# Tuning a minibinder against ribosomal protein mS25

The starting design was an 89-residue helical minibinder that laid its second and fourth helices against mS25, a protein of the mitochondrial ribosome's small subunit.

Target: MPFMKGREPIRRTLKYLNAGKLVLKDKVRIFSVNYNTYGAHHAGARDFVFWNIPQIQFKNPEVQVLTLKNMTPSPFVRCYFDDGRDMLIDLDSRNRNDIIDHLVKVVGKTREQLDAEERLKESKDNPANFGYGCGRHCICEIPGQVPCPGTVPLPDHMRGKILFAPK

Starting binder: HIAELFAEALSAARDDEDALMDAFMASLEELYYETKEMSLSEGLETIYQVFGVLYNLKEQVSPEQAEVVEDMIYDLYYFYEYYKEMKGQ

Here is the predicted structure of the unmutated complex.
Amino acid sequence: MPFMKGREPIRRTLKYLNAGKLVLKDKVRIFSVNYNTYGAHHAGARDFVFWNIPQIQFKNPEVQVLTLKNMTPSPFVRCYFDDGRDMLIDLDSRNRNDIIDHLVKVVGKTREQLDAEERLKESKDNPANFGYGCGRHCICEIPGQVPCPGTVPLPDHMRGKILFAPK
Amino acid sequence: HIAELFAEALSAARDDEDALMDAFMASLEELYYETKEMSLSEGLETIYQVFGVLYNLKEQVSPEQAEVVEDMIYDLYYFYEYYKEMKGQ
Repeated sequence: MPFMKGREPIRRTLKYLNAGKLVLKDKVRIFSVNYNTYGAHHAGARDFVFWNIPQIQFKNPEVQVLTLKNMTPSPFVRCYFDDGRDMLIDLDSRNRNDIIDHLVKVVGKTREQLDAEERLKESKDNPANFGYGCGRHCICEIPGQVPCPGTVPLPDHMRGKILFAPK
Repeated sequence: HIAELFAEALSAARDDEDALMDAFMASLEELYYETKEMSLSEGLETIYQVFGVLYNLKEQVSPEQAEVVEDMIYDLYYFYEYYKEMKGQ
């Protein structure tokens, strides 16, 4: 049997990866986790690394995600920001769910923020949407389109209701 | 016990590759947490039983699905090595 190697040899489904809750704030550049393979107070951090780190990397492709084993007496997350500052977040004796919830609260985007970004992305990327902030300002920018039909109302003598009215 | 639940979940999903993979992920999570409460020897025996489930399933499914089950066997082997490292200390 070949020895399994690599960073994350267990395959994760797209459904699993998309279920990740932690979308990091834009200022975060590096997300690192220190934990030990031993010690009861690291148990939550071990669970977090096994199950949630792949989700975090998937949701945050621009962020460098690091795991460091057996270097410190207690587990923690350290986030490095684009201004060179960092934040240390203690994981000691927290279970996996508490770790995730705490990280979302401290360094994650809010649900309102995520919803607003998704709505804006859909609005701007939809080829049927026009105007300020969209990919196209007017339907007239599409090749082969007629002039904007809403810019000037037709004179009354050119409207079908007037033209075809019984005499 | 857990091996039986594993077999039932995979058998129920065996006709759809995506459902099979989802069932495997959910069952692996249950195996992970259940074996944390076991001794090393009990945990290893449980993992061996799950290997048996996967090898049996591989012989019962189509050739295309058998490749998916083989990938699951490799994933379980990684979990087996991980479990020895975390529990064997």

Helix 2 covered the target's Phe50 and Trp51, with salt bridges to Lys15, Asp47 and Arg96. Helix 4 ran from the target's Ile10 and Arg11, past Phe50, to Thr37 and Lys69.

Each variant was built on the best design so far, which we'll call the baseline. All structures and binding effects were computed, and none was tested at the bench.

## 1. Leu5 to Arg

In binder helix 1, Leu5, which had no stable contact with the target, became Arg. The variant was a better predicted binder and became the baseline. Arg5 made no lasting contact either, but the binder shifted, bringing Met25, Tyr74 and Asp75 against target Thr13, Arg11 and Arg12, respectively. Any benefit was probably indirect.

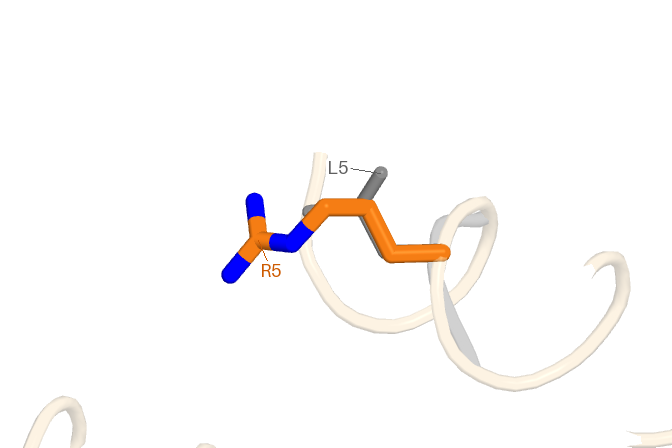
Leu5 to Arg, with the old side chain gray and the new orange; target residues, blue in other close-ups, are too distant to appear. The close-ups each come from a single predicted structure, whose polar contacts are dashed; the discussion ignores those that don't recur across predictions.

## 2. Glu85 to Arg

Binder Glu85, which lay against target Thr37 and formed a salt bridge with Lys69, became Arg. This was predicted to destabilize the complex severely. The binder could not be placed reliably, perhaps because a positive charge now faced the lysine.

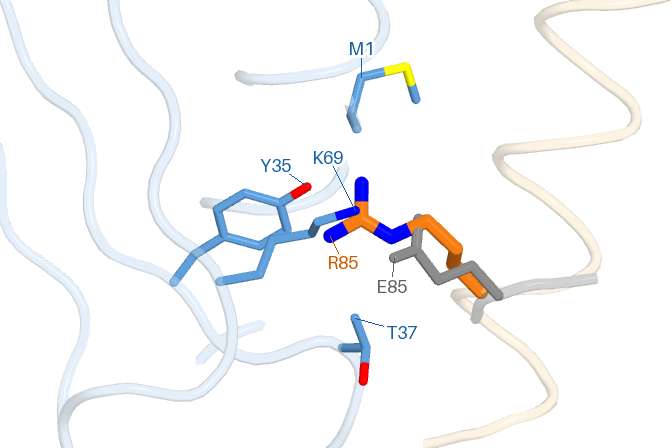
Glu85 to Arg, overlaid on the earlier pose beside target Thr37 and Lys69.

## 3. Tyr32 to Trp

Binder Tyr32 hydrogen-bonded to target Asp47 and nestled against Phe50 and Trp51. Changing it to Trp gave a far poorer predicted binder, with no trustworthy placement. The larger ring, lacking the hydroxyl, may not have fitted.

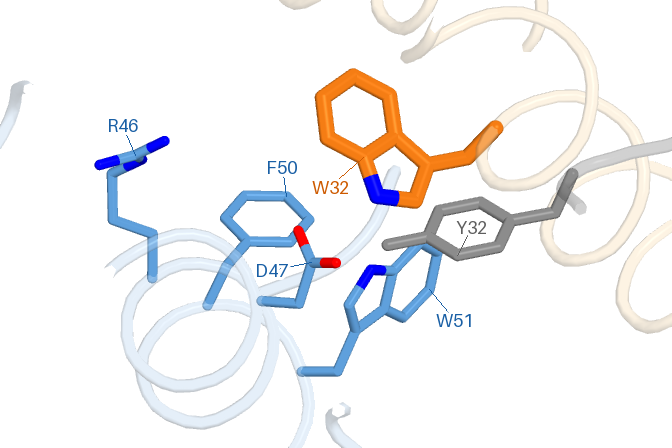
Tyr32 to Trp among target Asp47, Phe50 and Trp51.

## 4. Tyr74 to Glu and Met86 to Leu

On helix 4, Tyr74, resting on target Arg11, became Glu, while Met86, against target Thr37 and Arg46, became Leu. Together they were predicted to destabilize the complex. In the shifted pose, Glu74 had no steady partner and Leu86 only grazed the target. Lost packing at either site could have been responsible.

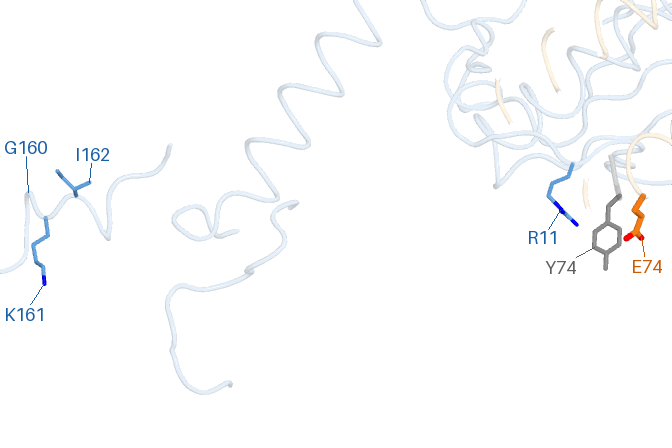
Tyr74 to Glu near target Arg11 and Lys161.

## 5. Glu29 to Arg

Binder Glu29 leaned on target Trp51 and paired with Arg96. With Arg in its place, the design was a much poorer predicted binder. Its position on the target was uncertain, but repulsion between the arginines was a plausible cause.

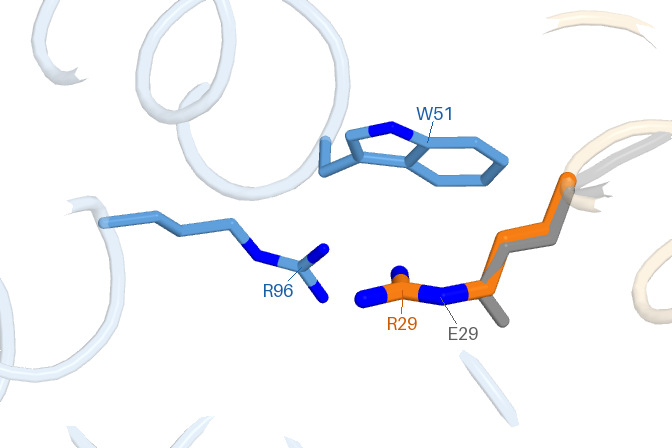
Glu29 to Arg, overlaid on the earlier pose beside target Trp51 and Arg96.

## 6. Leu28 to Phe

Leu28, on helix 2, touched target Trp51 and was changed to Phe. The mutation was predicted to stabilize the complex greatly, and it was kept. Phe28 reached target Phe3 and Phe50 as well as Trp51, probably completing an aromatic cluster. The binder also moved, and its Glu17 gained a salt bridge with target Arg12.

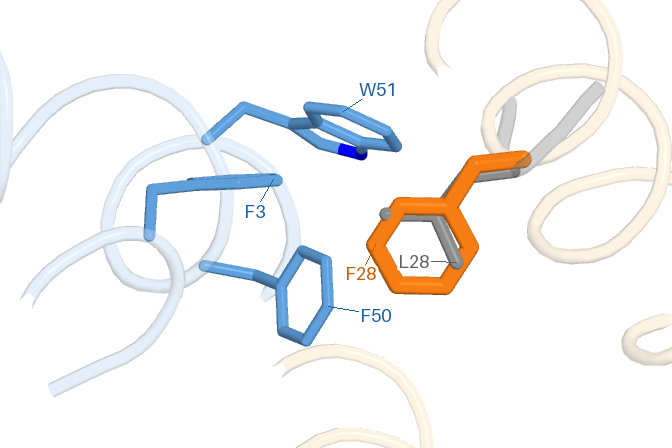
Leu28 to Phe with target Phe3, Phe50 and Trp51.

## 7. Tyr32 to Pro and Asp71 to Glu

Pro replaced binder Tyr32, the partner of target Asp47, Phe50 and Trp51. Glu replaced binder Asp71, which bridged to target Lys5 and Arg12 and touched Ile10. The result was a far poorer predicted binder that lacked a reliable pose. Proline, which disrupts helices, was the likelier culprit, though neither mutation was tried alone.

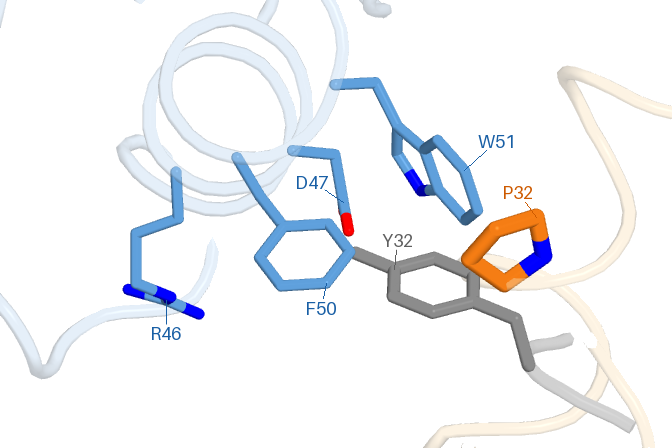
Tyr32 to Pro beside target Asp47, Phe50 and Trp51.

## 8. Phe28 to Met

Binder Phe28, seated among target Phe3, Phe50 and Trp51, became Met. This was predicted to destabilize the complex. The pose moved and Met28 merely brushed Trp51, suggesting that a flexible chain could not fill the space as the ring had.

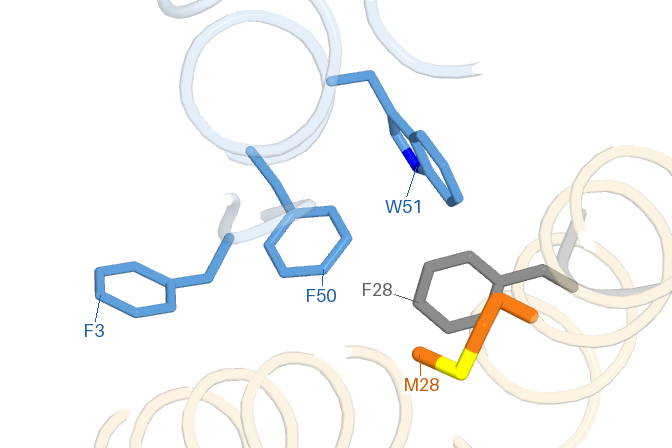
Phe28 to Met with target Phe3, Phe50 and Trp51.

## 9. Phe79 to Ala

On helix 4, Phe79 rested against target Phe50. Trimming it to Ala produced a much poorer predicted binder. Ala79 still touched Phe50, but the binder shifted and helix 2 lost contacts with target Arg12 and Phe3. The ring's bulk may have held the pose in place.

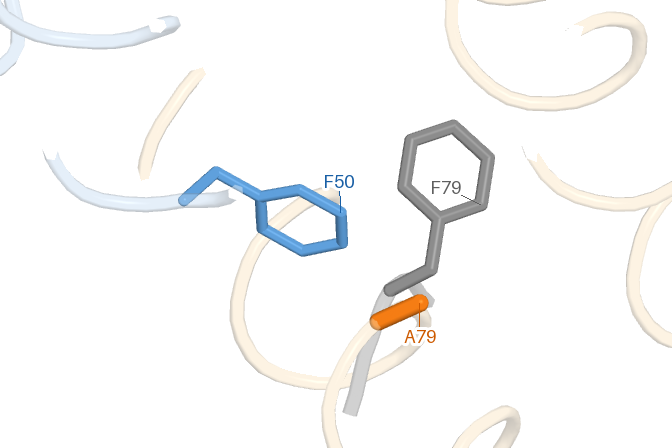
Phe79 to Ala beside target Phe50.

## 10. Glu64 to His

Binder Glu64, only just in reach of target Arg12, became His. The variant was a poorer predicted binder. His64 found no lasting partner, and binder Met25 and Phe28 slipped off target Phe3. Losing negative charge near Arg12 may have mattered, but the local contacts explained little.

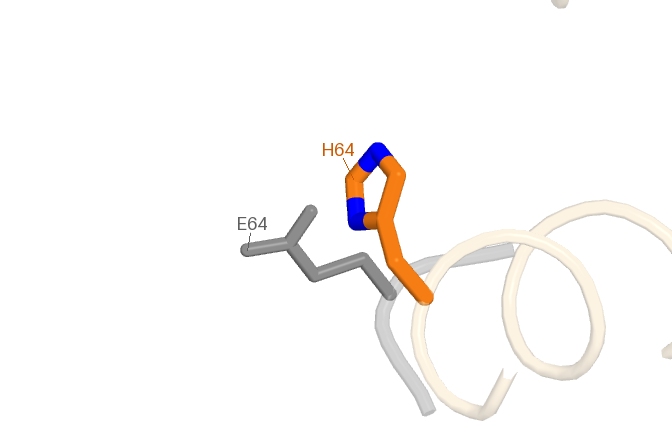
Glu64 to His, with no target residue near enough to draw.

## 11. Met21 to Asp

Met21, on helix 2, lay against target Arg12 and Thr13. Its mutation to Asp was predicted to stabilize the complex, giving a new baseline. Asp21 stayed against Arg12 and formed a salt bridge with it, while binder Glu67 lost its own. A short acid apparently suited this arginine better than a neutral chain.

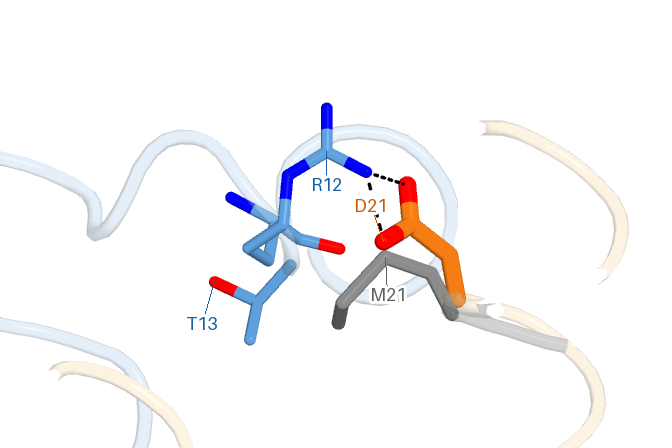
Met21 to Asp near target Arg12 and Thr13.

## 12. Phe79 to Ile

Binder Phe79, the neighbor of target Phe50, next became Ile. A large destabilization of the complex was predicted. Ile79 still met Phe50, although binder Tyr74 lost a hydrogen bond to the backbone of target Met4. Taken with the Ala variant, this suggested that the site needed a broad ring, beyond simple hydrophobic contact.

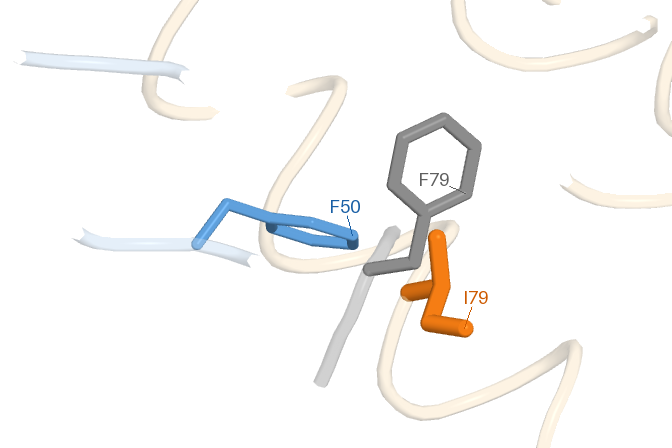
Phe79 to Ile beside target Phe50.

## 13. Glu29 to Met

Met replaced binder Glu29, which touched target Trp51 and bridged to Arg96. That made a poorer predicted binder. Met29 kept the Trp51 contact but lost the salt bridge, and polar contacts elsewhere went too. Charge probably mattered here, since removing it hurt and reversing it had hurt badly.

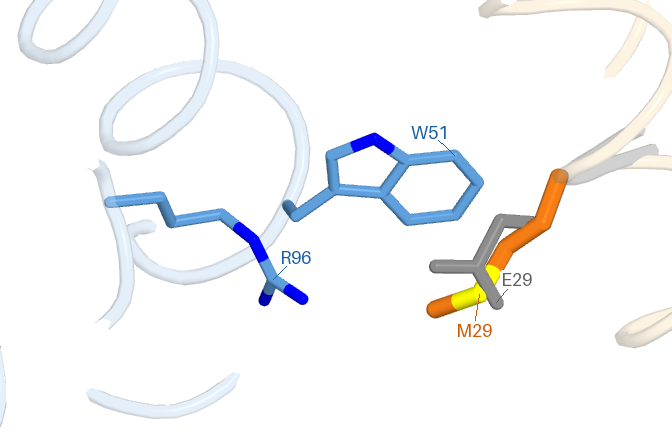
Glu29 to Met with target Trp51 and Arg96.

## 14. Tyr78 to Glu and Tyr82 to Phe

Binder Tyr78, against target Met1, Pro2 and Phe50, became Glu. Binder Tyr82, which touched target Phe50 and hydrogen-bonded to the Arg46 backbone, became Phe. The pair gave a better predicted binder, and both were carried forward. Glu78 stayed against Met1 and Pro2 and hydrogen-bonded to the Met1 backbone, while Phe82 lay against Arg46 and Phe50. Either the new bond or the new packing could have helped.

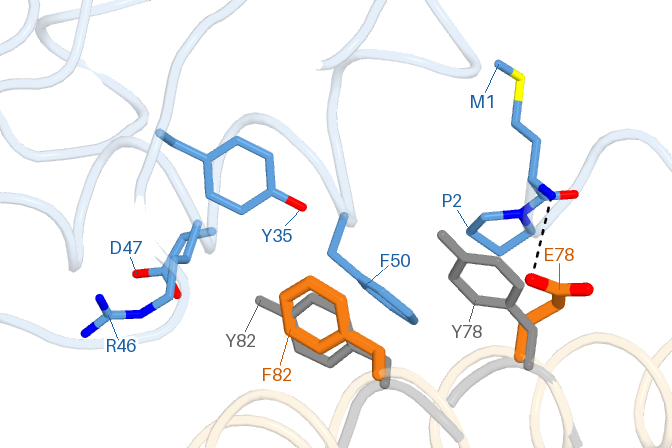
Tyr78 to Glu and Tyr82 to Phe, with target Met1, Pro2, Arg46 and Phe50.

## 15. Phe28 to Leu and Met86 to Asp

Binder Phe28, amid target Phe3, Phe50 and Trp51, returned to Leu, and Met86, against target Tyr35, Thr37 and Arg46, became Asp. These mutations were predicted to destabilize the complex sharply. Leu28 no longer reached Phe50, and Asp86 traded the methionine's packing for a salt bridge with Arg46. That bridge apparently could not offset the combined losses.

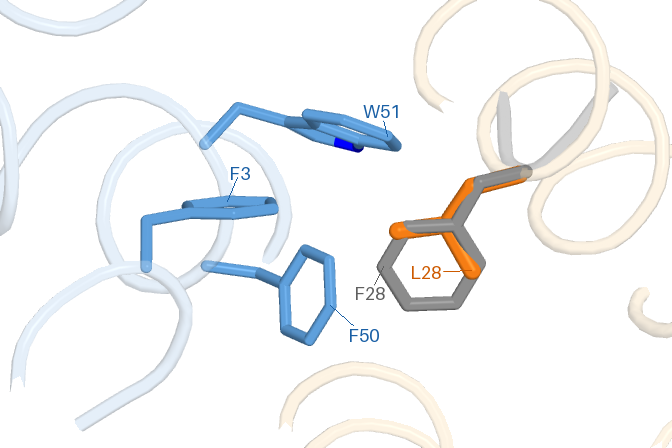
Phe28 to Leu with target Phe3, Phe50 and Trp51.

## 16. Glu78 to Leu

Binder Glu78, which hydrogen-bonded to target Met1 and touched Pro2, became Leu. The design was a poorer predicted binder. Leu78 let go of both and only skimmed target Phe50, so a polar group able to engage the target's N-terminus seemed useful here.

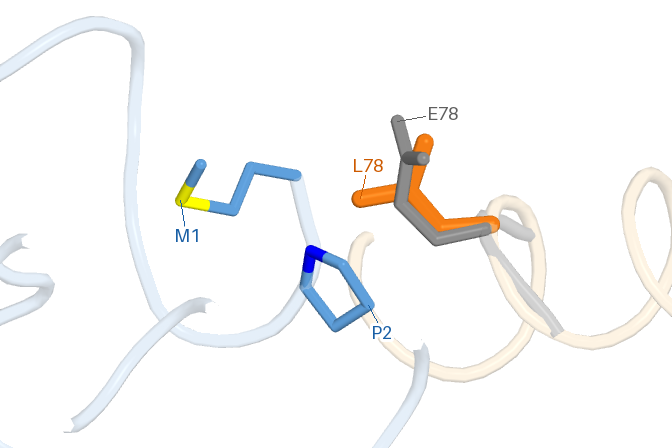
Glu78 to Leu near target Met1 and Pro2.

## 17. Tyr32 to Phe and Glu85 to Asn

Binder Tyr32, hydrogen-bonded to target Asp47, became Phe, and Glu85, paired with target Lys69, became Asn. The prediction was a strongly destabilized complex. Phe32 kept the ring's packing and Asn85 still touched target Thr37, but the hydrogen bond and salt bridge were gone. Either loss, or both, might have explained the drop.

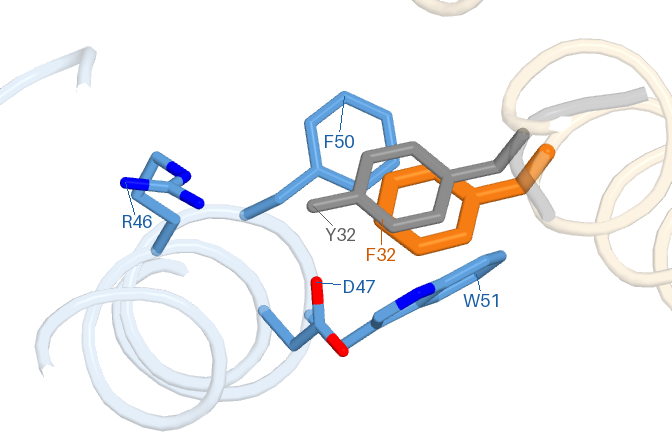
Tyr32 to Phe among target Asp47, Phe50 and Trp51.

## What the predictions favored

The best design was variant 14, a far better predicted binder than the start. It carried Leu5 to Arg, Met21 to Asp, Leu28 to Phe, Tyr78 to Glu and Tyr82 to Phe.

Final binder: HIAERFAEALSAARDDEDALDDAFMASFEELYYETKEMSLSEGLETIYQVFGVLYNLKEQVSPEQAEVVEDMIYDLYEFYEFYKEMKGQ

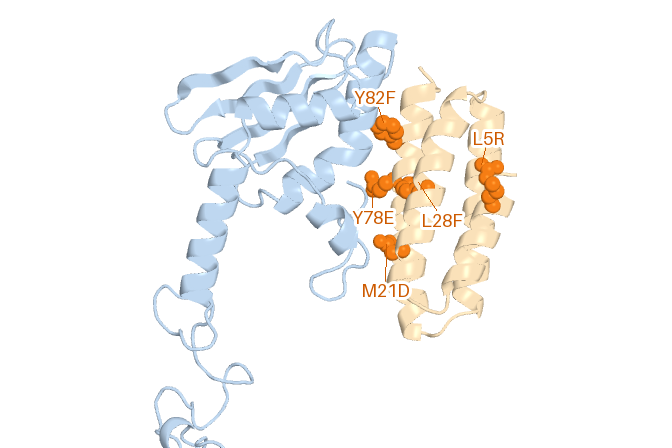
The final complex, with the target pale blue, the binder pale orange and the mutated side chains as orange spheres.

So what did mS25 want from a binder? At the center, the predictions favored aromatic rings around the target's Phe3, Phe50 and Trp51: Phe at binder positions 28 and 79, and Tyr at 32, whose hydroxyl reached target Asp47. Around that core they favored acids, with Asp21, Glu29 and Glu85 facing target Arg12, Arg96 and Lys69, and Glu78 meeting the N-terminus. Binder Phe82 and Met86 supplied further packing, though neither position was varied alone.

The changes to avoid, in these models, were nonaromatic side chains at 28 or 79, any of the replacements tried for Tyr32, and positive charges opposite the target's Arg96 or Lys69.